Engineer: The target is a Pseudomonadota antibiotic biosynthesis monooxygenase: MLNDVAKAHTVVAILQAAEGKEEALKQALIEVIEPSRKEKQCIEYKLHQDKNNPGQFILYENWQSAEGHVEQFKKPYITALAEQLKELLAKPYQVFFATELP
The starting nanobody, numbered sequentially, is: EVQLVESGGGLVEAGGSLRLSCVASGLDVTYYNLAWFRQVPGQEREFVSHITPGFGLTYYADSVKGRFTISRDNAKNAMYLQMNELKPDDTAVYYCAAWSPSIDFGELTEDYLFWGQGTQVTVSS

Folding the sequences together gives this model.
């Protein structure tokens, strides 16, 4: 049976570090990768660094459902990240919520 | 159809407090950048506050920082603005706004696609 690809909830987040905060942002984001991947609803969770703007980072995530992704934001490791981000970002992060097209 | 409906405006004496509400339909506030703007007649809309989806990071115009608090209640599909220590200069029509992608700083009217009809706040001296 071909699979049920329409169920995934895709999240793309783009985060720009404040001047002088590039390494701190990188490390803060790295710290949440493994816990995120262990969430039952998480299909994949990947962090990328922009080659042309090394202070910009990209999270690419797939979740089994939008609700599963929302439940992650109740976890202590995410609320801890949210507190750190207050001091680390040059501007509000951008985020896209998407469904993969067949 | 997306609708944003503000309420909670009114007349208040300087130093007082008001809490504005923005109730959404046709979108889920959990996934949107949400903001408050205000406008005095004859002037452009002025950024007041912004809250991000997900992490819920908050941003404020310098003129209101420390006095105003933006928040989101996903269960009620609503956003709020708690306004304390109100000043006559805070007198304006307050608008809630929503948008999801491509937000640069969240401080420009162009960053937002959906708007409410506004609620009047009048602060007397």

Analyst: All structures and binding outcomes here are computed predictions, not measurements.

Engineer: What happens in the first trial, T52M+F55Y+S102T?

Analyst: Predicted binding is much weaker than at the start, with no reliable pose. In the starting binder, Thr52 hydrogen-bonds to the target's Tyr93, Phe55 lies against a hydrophobic patch including Phe73, Leu81 and Leu85, and Ser102 grazes the target's strand. Methionine lacks threonine's hydroxyl and tyrosine brings one to that patch, but no swap can be singled out.

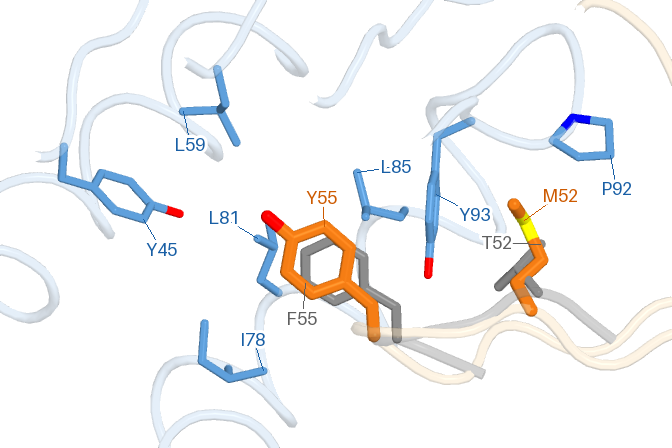
F55Y and T52M near the target's Leu81, Leu85 and Tyr93, with old side chains gray, new ones orange and target residues blue. Dashes in these pictures mark polar contacts in a single prediction; the discussion ignores those that don't recur across predictions.

Engineer: And Y59F alone?

Analyst: Computed binding goes down. Either ring at this CDR2 position rests on the target's Pro92, and the binder's Pro101 even gains contact with the target's Val95. The missing hydroxyl presumably matters, though the contacts don't show how.

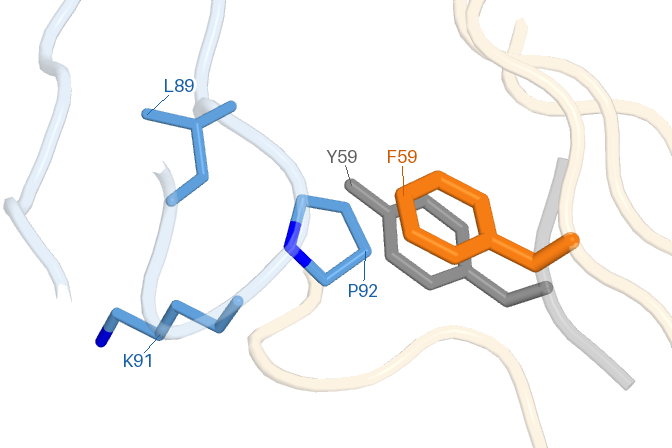
Y59F beside the target's Lys91 and Pro92.

Engineer: What about F55T+L57Y+F105Y?

Analyst: It is a far poorer predicted binder, with no dependable placement. Threonine offers the hydrophobic patch much less surface than Phe55, and tyrosine is bulkier than Leu57, which meets the target's Ala82, Leu85 and Tyr93. CDR3's Phe105, against the target's Lys91, changes too, so the cause stays open.

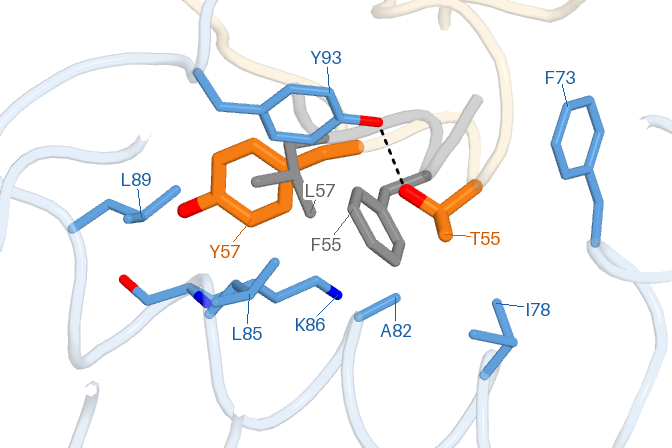
F55T and L57Y near the target's Phe73, Ala82, Leu85 and Tyr93.

Engineer: How does P53R+L57I+Y59D fare?

Analyst: It is far inferior by the score, and its pose is uncertain. Arginine puts a charge where Pro53 touches the target's Val95 and Phe97, isoleucine reshapes position 57, and aspartate removes the ring on the target's Pro92. Any of these could hurt.

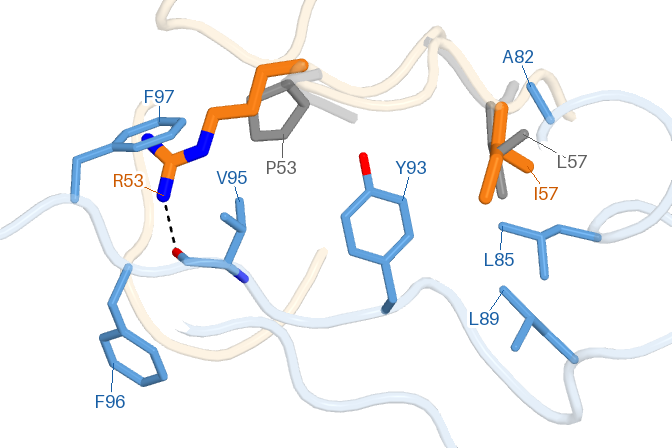
P53R and L57I near the target's Leu85, Tyr93, Val95 and Phe97.

Engineer: Next is T30V+F55L.

Analyst: Predicted binding is stronger, and this becomes the incumbent. In CDR1, Thr30 only brushed the target's Val70, whereas Val30 presses on Phe73, plausibly a good match for a nonpolar side chain. Leu55 gives up most of phenylalanine's contacts but keeps the packing and backbone hydrogen bond with the target's Tyr93. Neither swap is isolated.

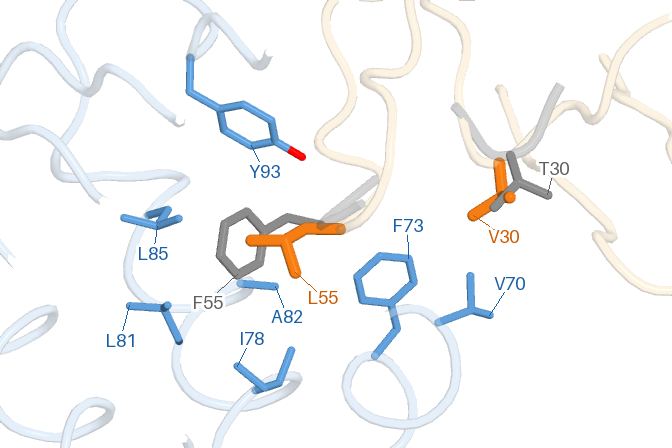
F55L and T30V with the target's Val70, Phe73 and Tyr93.

Engineer: On that incumbent, what does T52P+S102F+F105G do?

Analyst: Computed binding drops sharply, leaving no trustworthy pose. Proline cannot supply Thr52's hydroxyl to the target's Tyr93, and glycine removes the ring on Lys91. Phenylalanine also adds bulk where the binder's Ser102 sits against the target's Gln94 and Phe96.

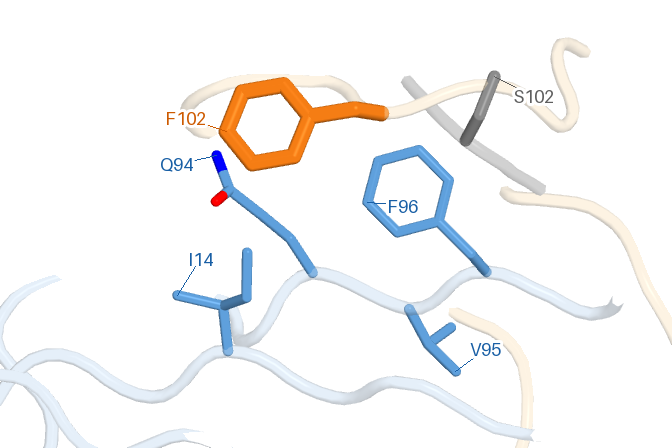
S102F beside the target's Gln94, Val95 and Phe96.

Engineer: And W99Y, in CDR3?

Analyst: Predicted binding is essentially unchanged, so the incumbent stays. Neither aromatic residue makes lasting contact with the target.

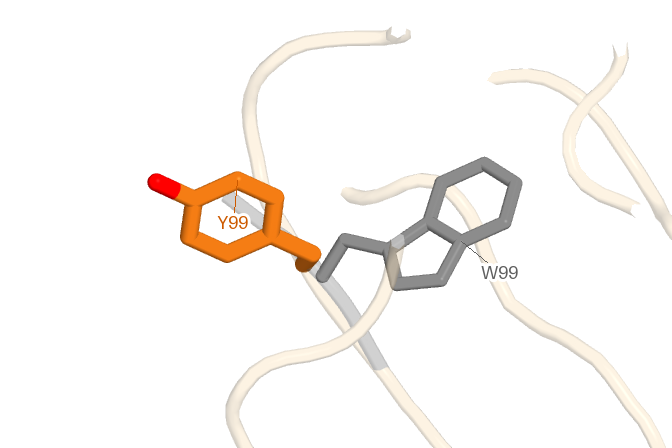
W99Y, with no target residue close enough to draw.

Engineer: What comes of G56Y?

Analyst: It is predicted to weaken binding greatly. Gly56 hardly meets the target's Tyr93, while tyrosine reaches Phe73, and the binder's Ser102 gains packing on the target's Gln94. Added contact doesn't explain a loss; perhaps CDR2 needs backbone angles that glycine adopts most easily.

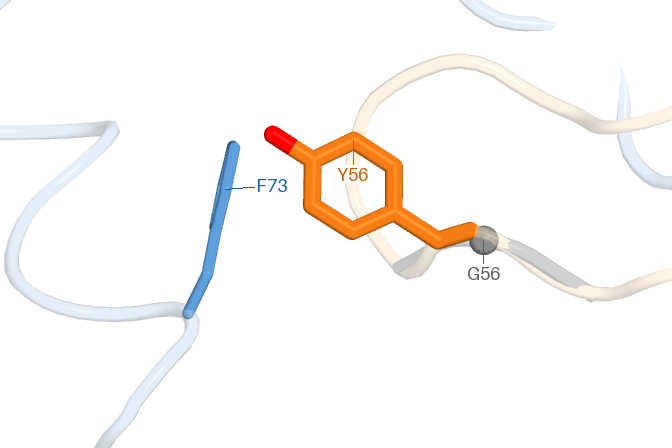
G56Y beside the target's Phe73.

Engineer: How about P101M?

Analyst: That gives a poorer predicted binder. Pro101 lightly touches the target's Val95, whereas methionine lies on Gln94. Proline's ring may hold CDR3 in a shape that suits this strand.

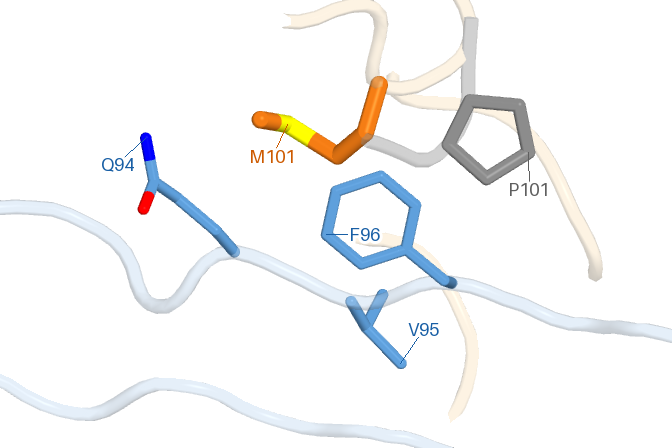
P101M near the target's Gln94, Val95 and Phe96, with the old binder laid onto the new pose.

Engineer: Back in CDR1, what does Y31M do?

Analyst: Computed binding holds about level, and Tyr31 stays. Tyrosine covers the target's Val70 and Phe97, and methionine keeps just Phe97, so a flexible nonpolar chain seems an adequate substitute.

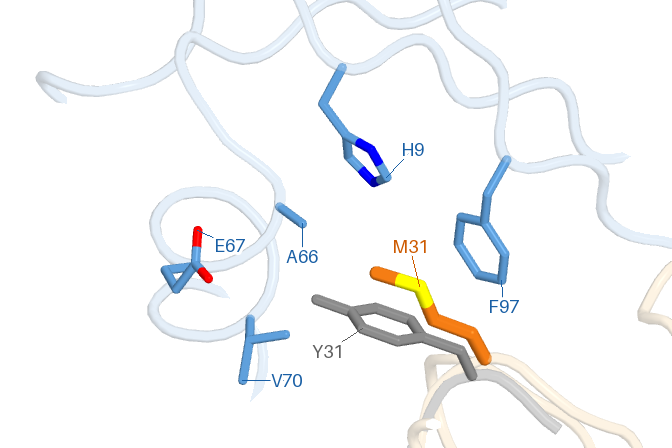
Y31M near the target's Val70 and Phe97.

Engineer: And P53K?

Analyst: It is inferior by the score. Lysine keeps proline's contacts with the target's Tyr93, Val95 and Phe97 and adds a hydrogen bond to Val95's backbone. However, the binder's Thr52 loses its hold on Tyr93. That loss, or a charge on a hydrophobic surface, may outweigh small gains at the binder's Leu55 and Ser102.

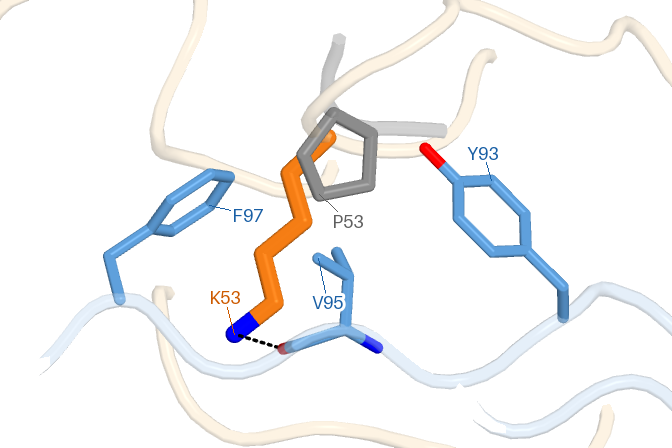
P53K with the target's Tyr93, Val95 and Phe97.

Engineer: What about L55K+L57Y+D104T?

Analyst: Predicted binding is far weaker, with no convincing pose. Both leucines lay on the target's Tyr93, and their replacements bring charge and bulk to a hydrophobic area. Threonine also removes an acid near the target's Lys91. L57Y appears in another large loss, but never alone.

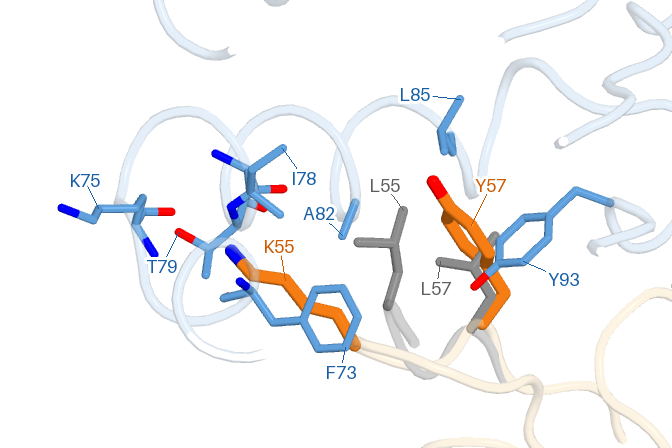
L57Y and L55K near the target's Ala82, Leu85 and Tyr93, with the variant laid onto the earlier design's pose.

Engineer: What does Y112L do in CDR3?

Analyst: Computed binding goes up substantially, making this the incumbent. Neither residue has a steady target contact, so the effect looks indirect. The binder's Pro101 now packs on the target's Val95 and forms a backbone-to-backbone hydrogen bond with it, while Pro53 shifts from the target's Val95 and Phe97 to Tyr93. Leucine may let CDR3 settle along the strand.

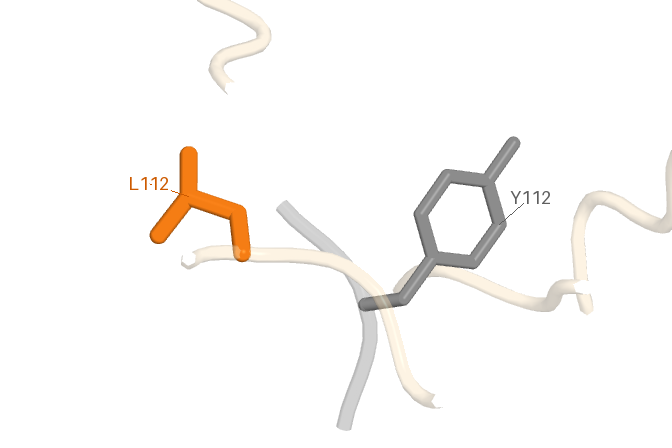
Y112L, with no target residue near enough to show.

Engineer: From there, Y59H+I103G?

Analyst: The pair is predicted to weaken binding. His59 still meets the target's Pro92, and position 103 skims Gln94 before and after, but the binder's Phe105 leaves the target's Lys91. Glycine may loosen CDR3, or histidine may replace tyrosine poorly.

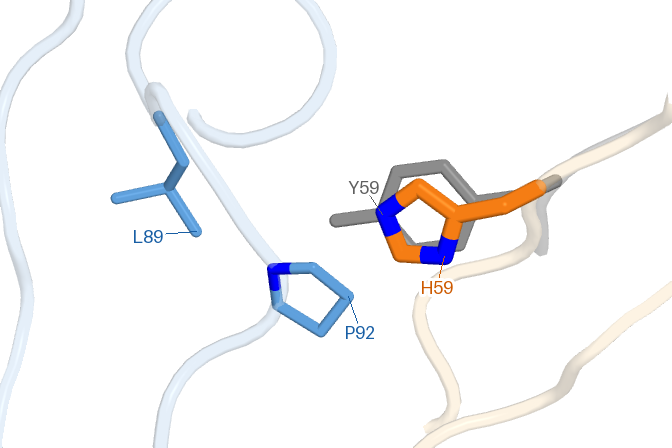
Y59H beside the target's Leu89 and Pro92.

Engineer: And H50T+T52M+P101S?

Analyst: This is a much poorer predicted binder. Thr50 loses histidine's contact with the target's Pro92, and Met52 packs on Pro92 and Tyr93 without threonine's hydrogen bond. Ser101 adds a hydrogen bond to the target's Val95 but leaves Phe97. The losses may all contribute.

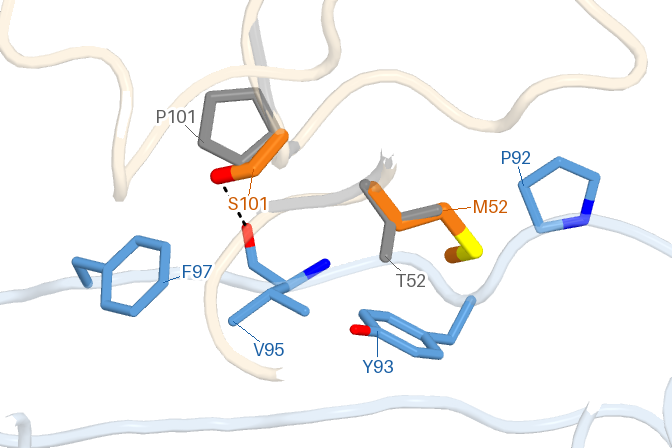
P101S and T52M with the target's Pro92, Tyr93, Val95 and Phe97.

Engineer: What does S102F do by itself?

Analyst: Computed binding falls steeply. Phenylalanine retains serine's contacts with the target's Gln94 and Phe96, but the backbone-to-backbone hydrogen bond with Val95 disappears. A large ring probably keeps the two backbones from pairing closely.

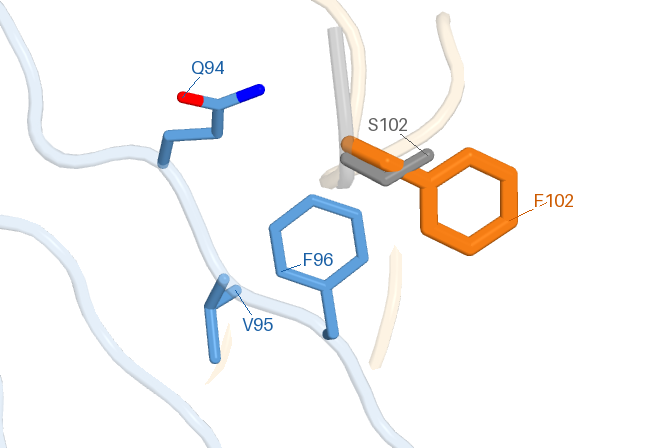
S102F against the target's Gln94, Val95 and Phe96.

Engineer: How does P101S+I103N compare?

Analyst: Predicted binding is weaker. Ser101 keeps proline's contacts with the target's Val95 and Phe97 and adds a hydrogen bond to Val95's backbone. Asn103, like isoleucine, only grazes the target's Gln94, and the binder's Phe105 loses its contact with Lys91. A less rigid loop could be responsible, though neither swap is isolated.

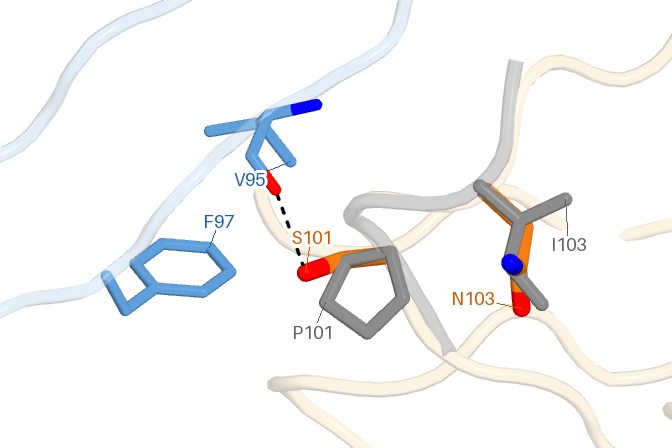
P101S and I103N near the target's Val95 and Phe97.

Engineer: What about P53M+W99Y+G106E?

Analyst: It is superior by the score and becomes the incumbent. Met53 keeps the backbone hydrogen bond to the target's Tyr93 and spreads across Phe73, Val95 and Phe97. Glu106 makes a salt bridge with the target's Lys91, which glycine scarcely reached. Tyr99 still has no steady contact and was neutral earlier, so hydrophobic filling and charge pairing are the likelier contributors. They come despite the binder's Leu57 leaving the target's Leu85, and Phe105 leaving Lys91.

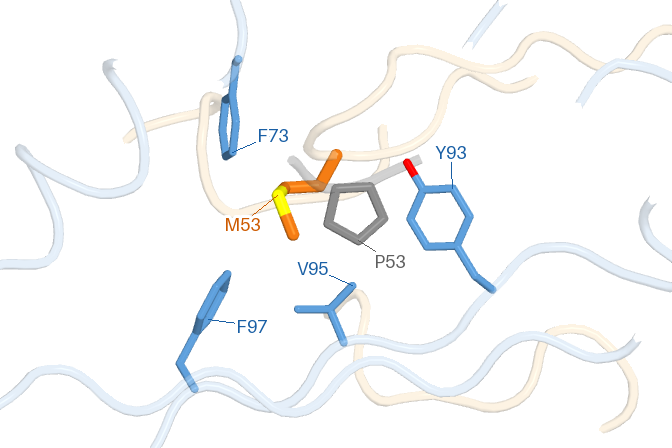
P53M with the target's Phe73, Tyr93, Val95 and Phe97.

Engineer: And M53F on top of that?

Analyst: Computed binding barely moves, so Met53 stays. Phenylalanine keeps methionine's contacts and extends to the target's His69 and Val70, but the binder's Val30 loses contact with the target's Phe73 as Leu55 gains it. The changes may cancel.

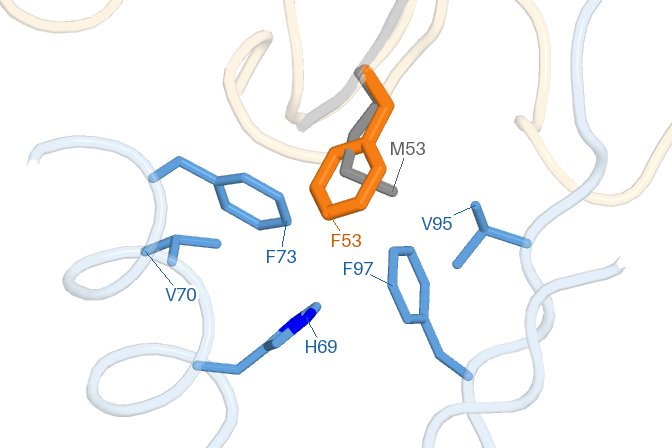
M53F with the target's His69, Val70, Phe73, Val95 and Phe97.

Engineer: Which design is best overall?

Analyst: The one carrying T30V+P53M+F55L+W99Y+G106E+Y112L. Its predicted binding is far stronger than the starting design's, and its interface is modelled with confidence: EVQLVESGGGLVEAGGSLRLSCVASGLDVVYYNLAWFRQVPGQEREFVSHITMGLGLTYYADSVKGRFTISRDNAKNAMYLQMNELKPDDTAVYYCAAYSPSIDFEELTEDLLFWGQGTQVTVSS

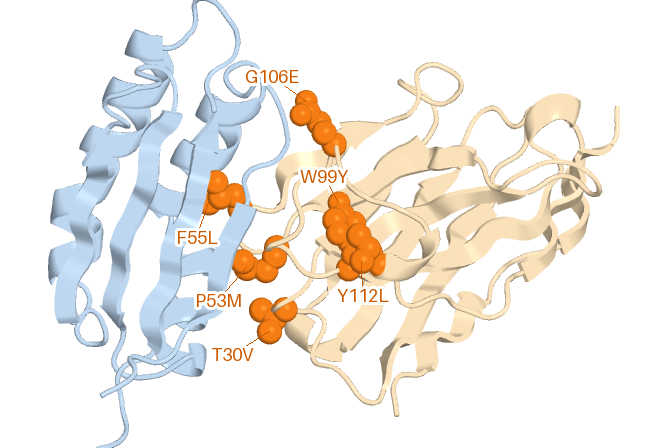
The final complex, with the target pale blue, the binder pale orange and side chains that differ from the start as orange spheres.

Engineer: So what does this target want from a binder?

Analyst: The predictions favor backbone hydrogen bonds along the target's Tyr93 to Val95, flanked by hydrophobic packing. In CDR3 that means Pro101 and a small Ser102, with Leu112 apparently helping from outside the interface. In CDR2 it means Thr52 bonding to the target's Tyr93, methionine or phenylalanine at 53, and Leu55 and Leu57 on the neighbouring helix and Tyr93. The binder's Val30 and Tyr31 cover the target's Val70, Phe73 and Phe97, with methionine tolerated at 31. His50, Tyr59 and Phe105 gather around the target's Pro92, and the acidic Asp104 and Glu106 pair with its Lys91.

The predictions disfavor bulk at binder positions 56 and 102, positive charge at 53, and replacing Tyr59 or Pro101. Losing Thr52 also looks costly, though it is only swapped in combinations. Extra contacts alone do not ensure stronger predicted binding, especially when an existing hydrogen bond is given up for them.